The target is a DUF305 domain-containing protein from Hyphomicrobiales.

Target sequence: MKRFTFSLFALGLLVASPALAQDHSGHAAGMAHDKTSAAYMEAMKRMDAAMASAPMSGKPGVDFAEMMIPHHQSAIDMAKAYLESGENDPTITKIARDVVASQEREIAELRDWLKAHGGQ

Starting binder: GLEEMLETVFEMIELTQIWYANSLENLRKKGTEEQIAGARAMFEGKMAMYEAMAANLERLIAEERARQS

Folding the sequences together gives this model.
Amino acid sequence: MKRFTFSLFALGLLVASPALAQDHSGHAAGMAHDKTSAAYMEAMKRMDAAMASAPMSGKPGVDFAEMMIPHHQSAIDMAKAYLESGENDPTITKIARDVVASQEREIAELRDWLKAHGGQ
Amino acid sequence: GLEEMLETVFEMIELTQIWYANSLENLRKKGTEEQIAGARAMFEGKMAMYEAMAANLERLIAEERARQS
Repeated sequence: MKRFTFSLFALGLLVASPALAQDHSGHAAGMAHDKTSAAYMEAMKRMDAAMASAPMSGKPGVDFAEMMIPHHQSAIDMAKAYLESGENDPTITKIARDVVASQEREIAELRDWLKAHGGQ
Repeated sequence: GLEEMLETVFEMIELTQIWYANSLENLRKKGTEEQIAGARAMFEGKMAMYEAMAANLERLIAEERARQS
């Protein structure tokens, strides 16, 4: 397994998931969140793939639109994954639905702007 | 599973490195020092996050293997 370690800030170690490991043997698949967690990570991977094909150009409007579209799509993908998870917390459900609706509209506007400005 | 998720994290690391290398190439031509510093800060932040995610997944994988032996 290849590892590229660049860490100046290993802060994420403090949010490690020992609690997740503590609670379950294999049957609970403590991993009751496996499917949803995998979907969140796949959304992040799709975001990074889209960004890799749209590097910063140095033109602020183009850079904003090219970065915001994949971030919005990732947020939508994660919101849909939550809504399909079977957890029905009323606060998170409302946030997830709002994210899908508003950010789909914003993606369309950002794409139209890019077409009109040709990546100037 | 956990091993597939770890592989996904390594793929995200690679994609982030590609974004950074290509961004610096473009910014070398027309970028400002501020834009270069911003790209570096974004790259360093994402790498730190992914590195932490990988370490957590490696710990969980080791714990799962220990329970199975």

All structures and binding changes described here are computed predictions, not measurements.

The first design carries F10A/M12L. In the first helix of the starting binder, which serves as the parent, F10 rests against target M1, and M12 against target M44 and K45. The pair is expected to lower affinity for the target. The variant cannot be placed reliably, so its contacts are unknown. Losing the aromatic ring or replacing flexible methionine with branched leucine could each spoil the packing, and neither edit is kept.

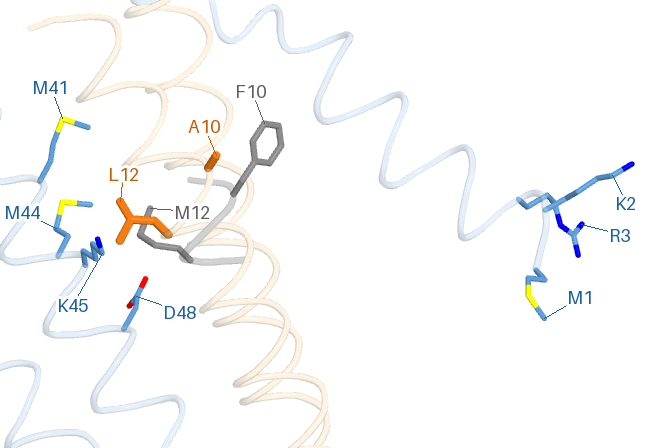
F10A/M12L near target M1, M44 and K45, with old side chains in gray, new ones in orange and target residues in blue. In every panel, a dashed line is a polar contact in that particular model; a bond that most other predictions lack is treated as absent in the text.

M5S/E44I replaces binder M5, which touches target S37 and M41, and binder E44, which has no regular partner. The predicted call is worse. No dependable binding mode emerges. Serine may leave target M41 less covered, although its effect cannot be separated from that of E44I.

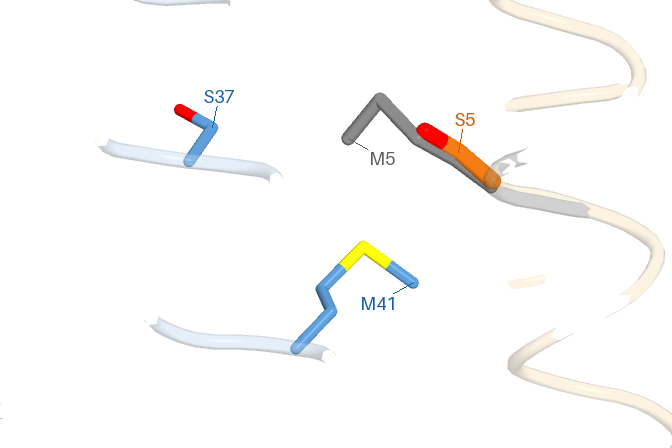
M5S near target S37 and M41, with the variant laid onto the parent's pose.

In V9P/E11F/E63V, binder V9 originally grazes target M41, E11 forms a salt bridge with target K45, and E63 has no steady contact. The binder bearing these edits is predicted to underperform the parent. Its placement is uncertain. Proline may disrupt the first helix, and phenylalanine cannot replace the charge pairing.

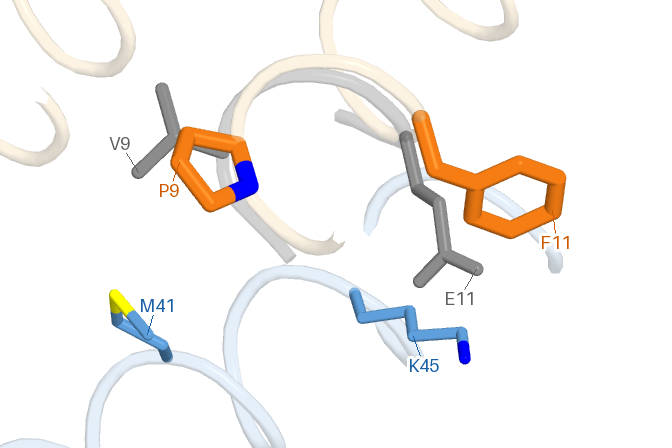
V9P/E11F beside target M41 and K45.

Q17F/I18V alters two first-helix neighbors: Q17, without a consistent partner, and I18, which brushes target A52. The modelled complex binds about as tightly as the parent's, and the parent is retained. The pose shifts and V18 sits against target A52, while F17 finds no lasting contact, which may be why the added ring brings no evident gain.

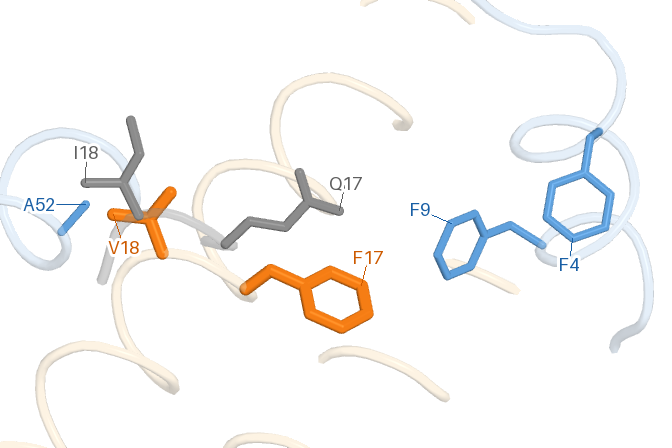
Q17F/I18V with target F4, F9 and A52.

M5I/F10Y/A55F changes binder M5, next to target S37 and M41, binder F10, next to target M1, and the unengaged binder A55. Once these edits are in the sequence, predicted affinity is lower. With no reliable pose, the contacts cannot show which edit is responsible.

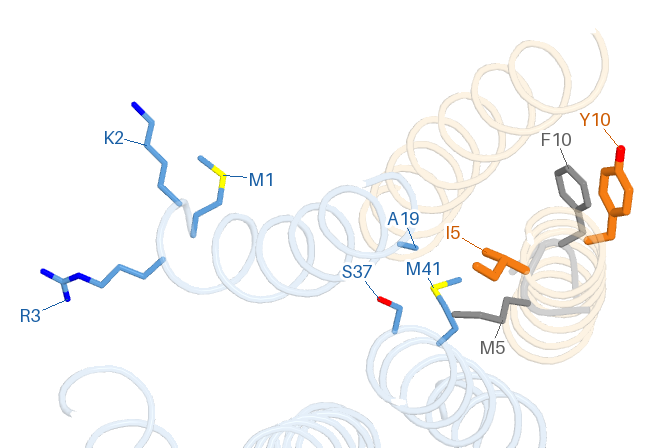
M5I/F10Y near target M1, S37 and M41.

E58Q neutralizes a second-helix glutamate that forms a salt bridge with target R3. The edit is expected to leave affinity roughly intact and is not kept. The binder shifts and Q58 holds no steady contact, suggesting that this bridge contributes little.

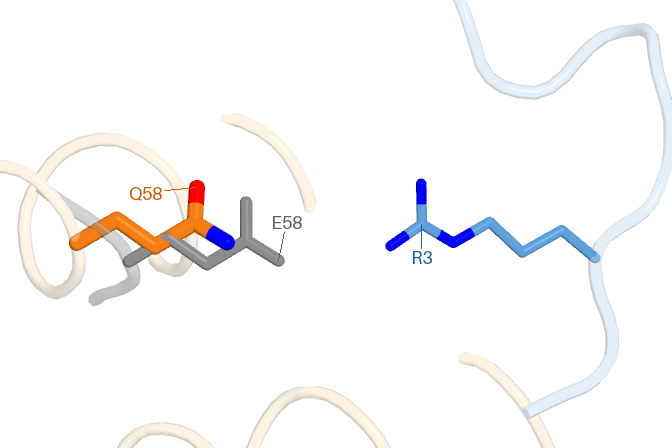
E58Q beside target R3.

N22G removes a first-helix side chain that lies against target P55. The computed call is better, and this design becomes the parent. G22 only skims the proline, and the pose changes. Although glycine usually costs helix stability, the space it frees may let the binder settle against this target loop.

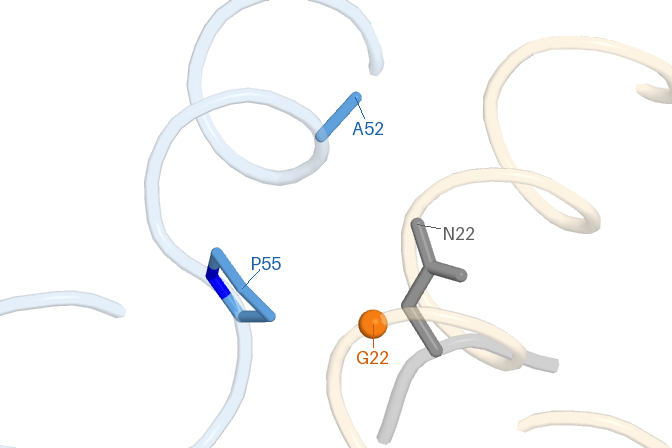
N22G with target A52 and P55.

M5H places histidine at binder position 5, where methionine now rests on target M41. The binder bearing it is predicted to perform like the parent, which stays unchanged. H5 still meets target M41 in a shifted pose, so its ring appears to be an adequate substitute.

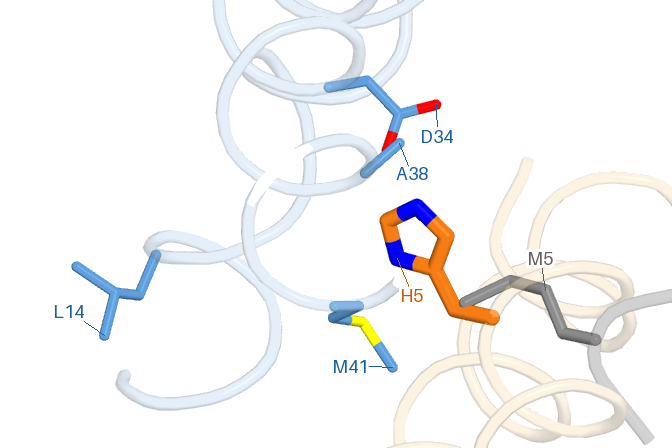
M5H near target A38 and M41.

I18V/G22Y shortens binder I18, now against target A52, and enlarges binder G22, which skims target P55. The modelled complex binds less tightly than the parent's. The binder moves, with Y22 lying on the proline and V18 scarcely reaching the alanine. Since I18V is tolerated in an earlier pair, bulk at position 22 is the likelier cause.

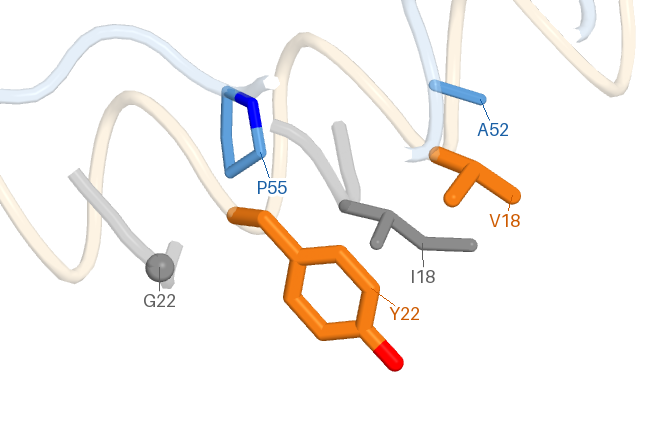
I18V/G22Y beside target A52 and P55.

L15V/K46M involves both binder helices: L15 covers target D48 and A49, and K46 forms a salt bridge with the same aspartate. With these edits in place, predicted affinity is far lower. No trustworthy pose results. Valine is shorter and less suited to a helix, and methionine cannot pair with a charge, so either may contribute.

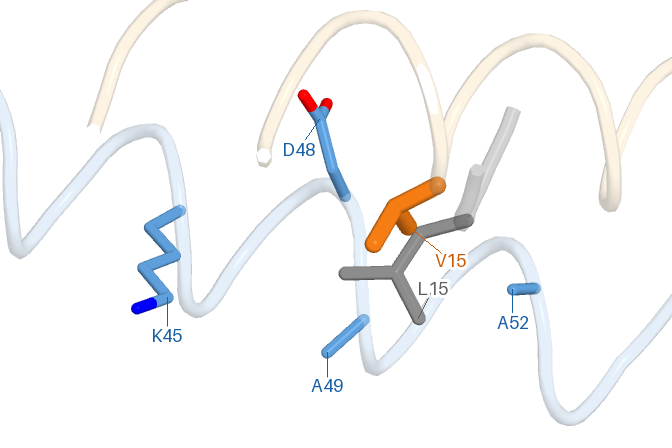
L15V with target K45, D48, A49 and A52.

W19E/M42V/L57F replaces binder W19, which lies on target M51 and M56, binder M42, which meets target M67, and binder L57, which lacks a steady partner. The set is expected to lower affinity sharply. The binding mode is unresolved. Putting a carboxylate in place of a large ring among methionines is a plausible cause, though it is not tested alone.

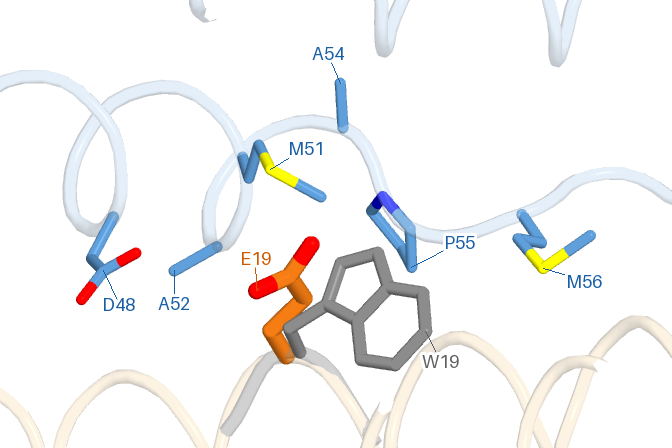
W19E near target M51 and M56, with the variant laid onto the parent's pose.

M5H/M49E/N56R changes binder M5, on target M41, binder M49, on target M44, and binder N56, which has no regular contact. The predicted call is better, and all three edits pass into the new parent. H5 rests on target A38, E49 just reaches target L13, and R56 remains unengaged. These contacts do not explain the gain. M5H alone makes little difference, which points to the other edits or to the combination.

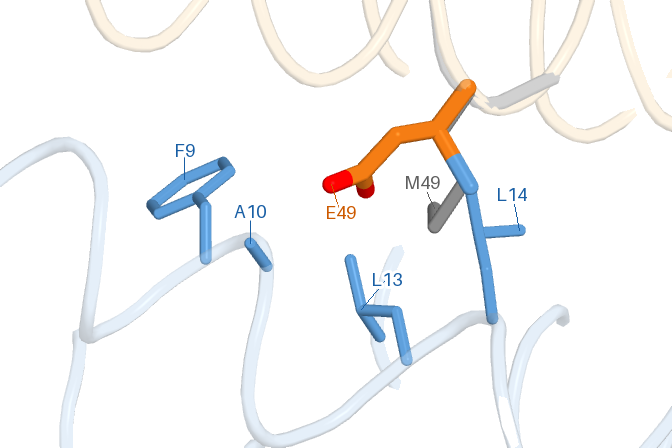
M49E near target L13 and L14, with the old binder laid onto the new pose.

In S23A/K30M/R56L, only binder S23 starts with a steady contact, touching target M56 and hydrogen bonding to its backbone. The binder bearing these edits is predicted to underperform the parent by a wide margin. Its position on the target is uncertain. Alanine lacks the hydroxyl for that bond, a likely cost, although the two lost positive charges may also matter.

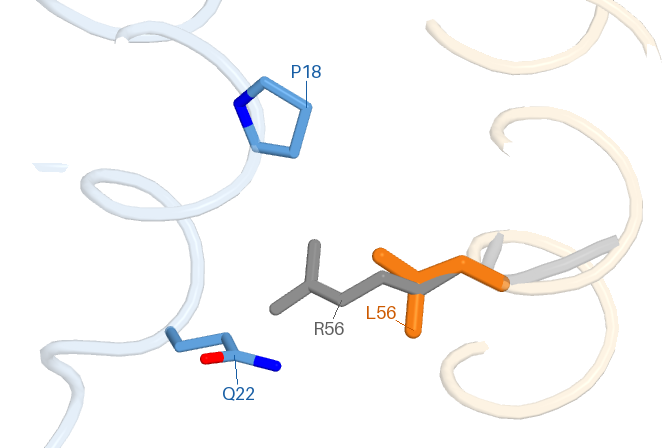
R56L with target P18 and Q22, with the variant laid onto the parent's pose.

V9F enlarges a first-helix residue that lightly touches target M41. The modelled complex binds far less tightly than the parent's. No reliable contacts can be assigned, but the ring may be too large for the space beside the target helix or within the binder itself.

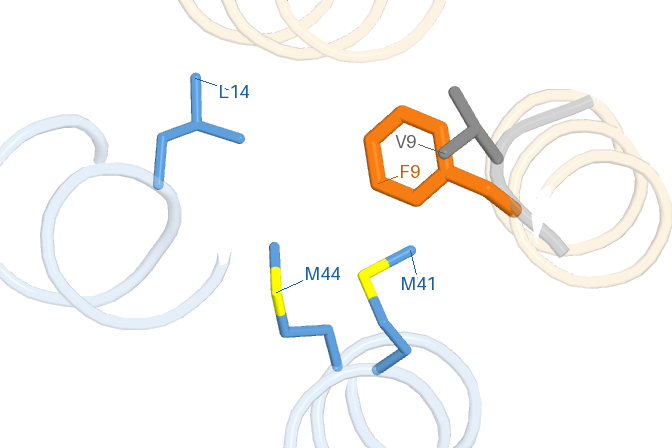
V9F near target M41 and M44, with the variant laid onto the parent's pose.

L15M exchanges the binder leucine over target D48 and A49 for a longer, unbranched side chain. Once it is in the sequence, computed affinity is lower. M15 keeps both partners and adds target K45. As the pose shifts, binder M12 gains contact with target D48, while binder E11 loses its packing against target K45. Leucine's shape may hold the helix in a better position despite its shorter reach.

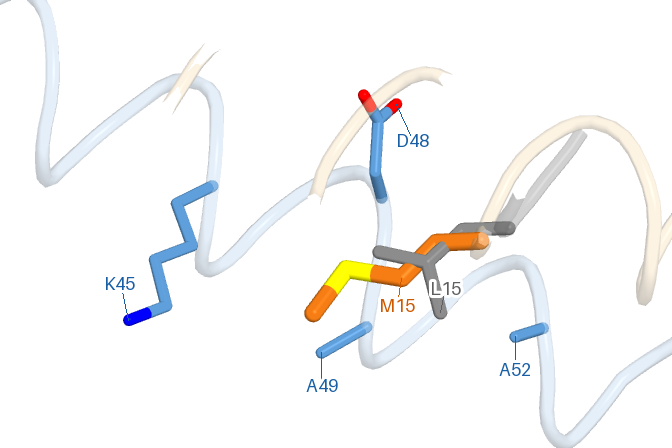
L15M beside target K45, D48 and A49.

L27I/E49Y alters binder L27, which leans on target M56, and binder E49, which grazes target L13. The pair is expected to lower affinity greatly. In the shifted pose, Y49 meets target M44, but I27 hardly reaches target M56. Looser packing on that loop, crowding by tyrosine, or both may be responsible.

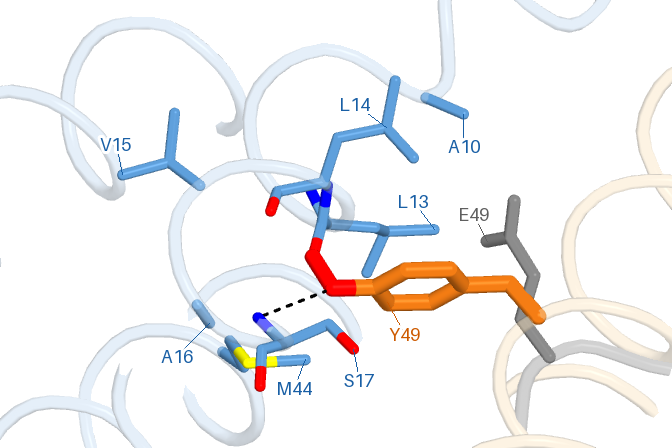
E49Y near target L13 and M44.

L57F/Q68N changes two second-helix residues, neither in steady contact with the target. The predicted call is better, and both edits are kept. The pose adjusts and F57 lies against target M41, while N68 remains without a partner. Aromatic packing on methionine is the likely benefit, though L57F is not tested alone. In the earlier design containing it, W19E/M42V may have masked any gain.

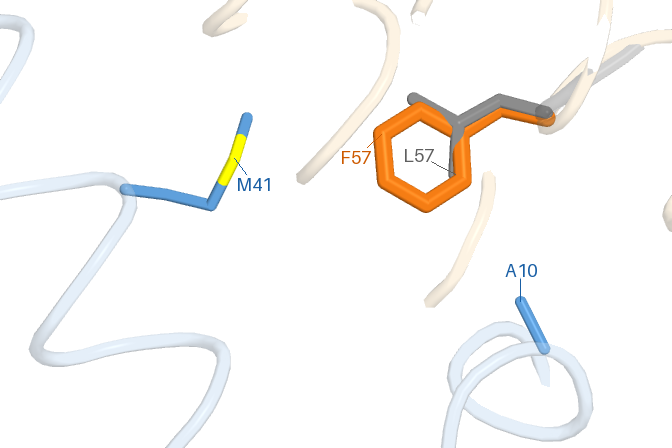
L57F with target A10 and M41, with the old binder laid onto the new pose.

This design, carrying M5H/N22G/M49E/N56R/L57F/Q68N, is the best overall and is predicted to bind far better than the starting binder.

Final binder: GLEEHLETVFEMIELTQIWYAGSLENLRKKGTEEQIAGARAMFEGKMAEYEAMAARFERLIAEERARNS

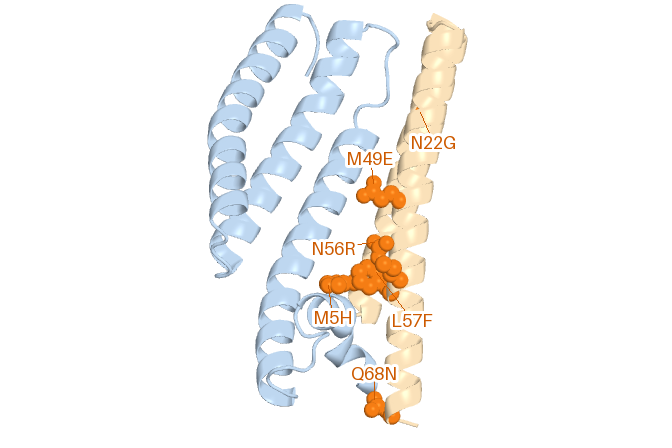
The final complex, with the target in pale blue, the binder in pale orange and side chains that differ from the start as orange spheres.

The predictions favor a binder that covers the target's methionines with well-fitted hydrophobic side chains. Binder M12, Y50 and M53 cover target M44; binder H5, T8, M53 and F57 surround target M41; and binder M42 meets target M67. The large ring of binder W19 spans target M51 and M56, the latter shared with binder L27.

Polar contacts accompany this packing. Binder E11 supplies a negative charge for target K45, while the positive charge of binder K46 and the hydroxyl of Y50 engage target D48. Binder S23 and N26 hydrogen bond to the backbone of target M56, and binder Q35 to that of target G58. Most of these roles are inferred from modelled contacts or combined edits.

Single edits favor glycine at binder position 22, leucine over methionine at 15, and valine over phenylalanine at 9, while the salt bridge to target R3 appears dispensable. Combined edits argue, less directly, against bulk at binder position 22, proline at 9, charge at 19, and removing the polar groups at 11, 23 or 46.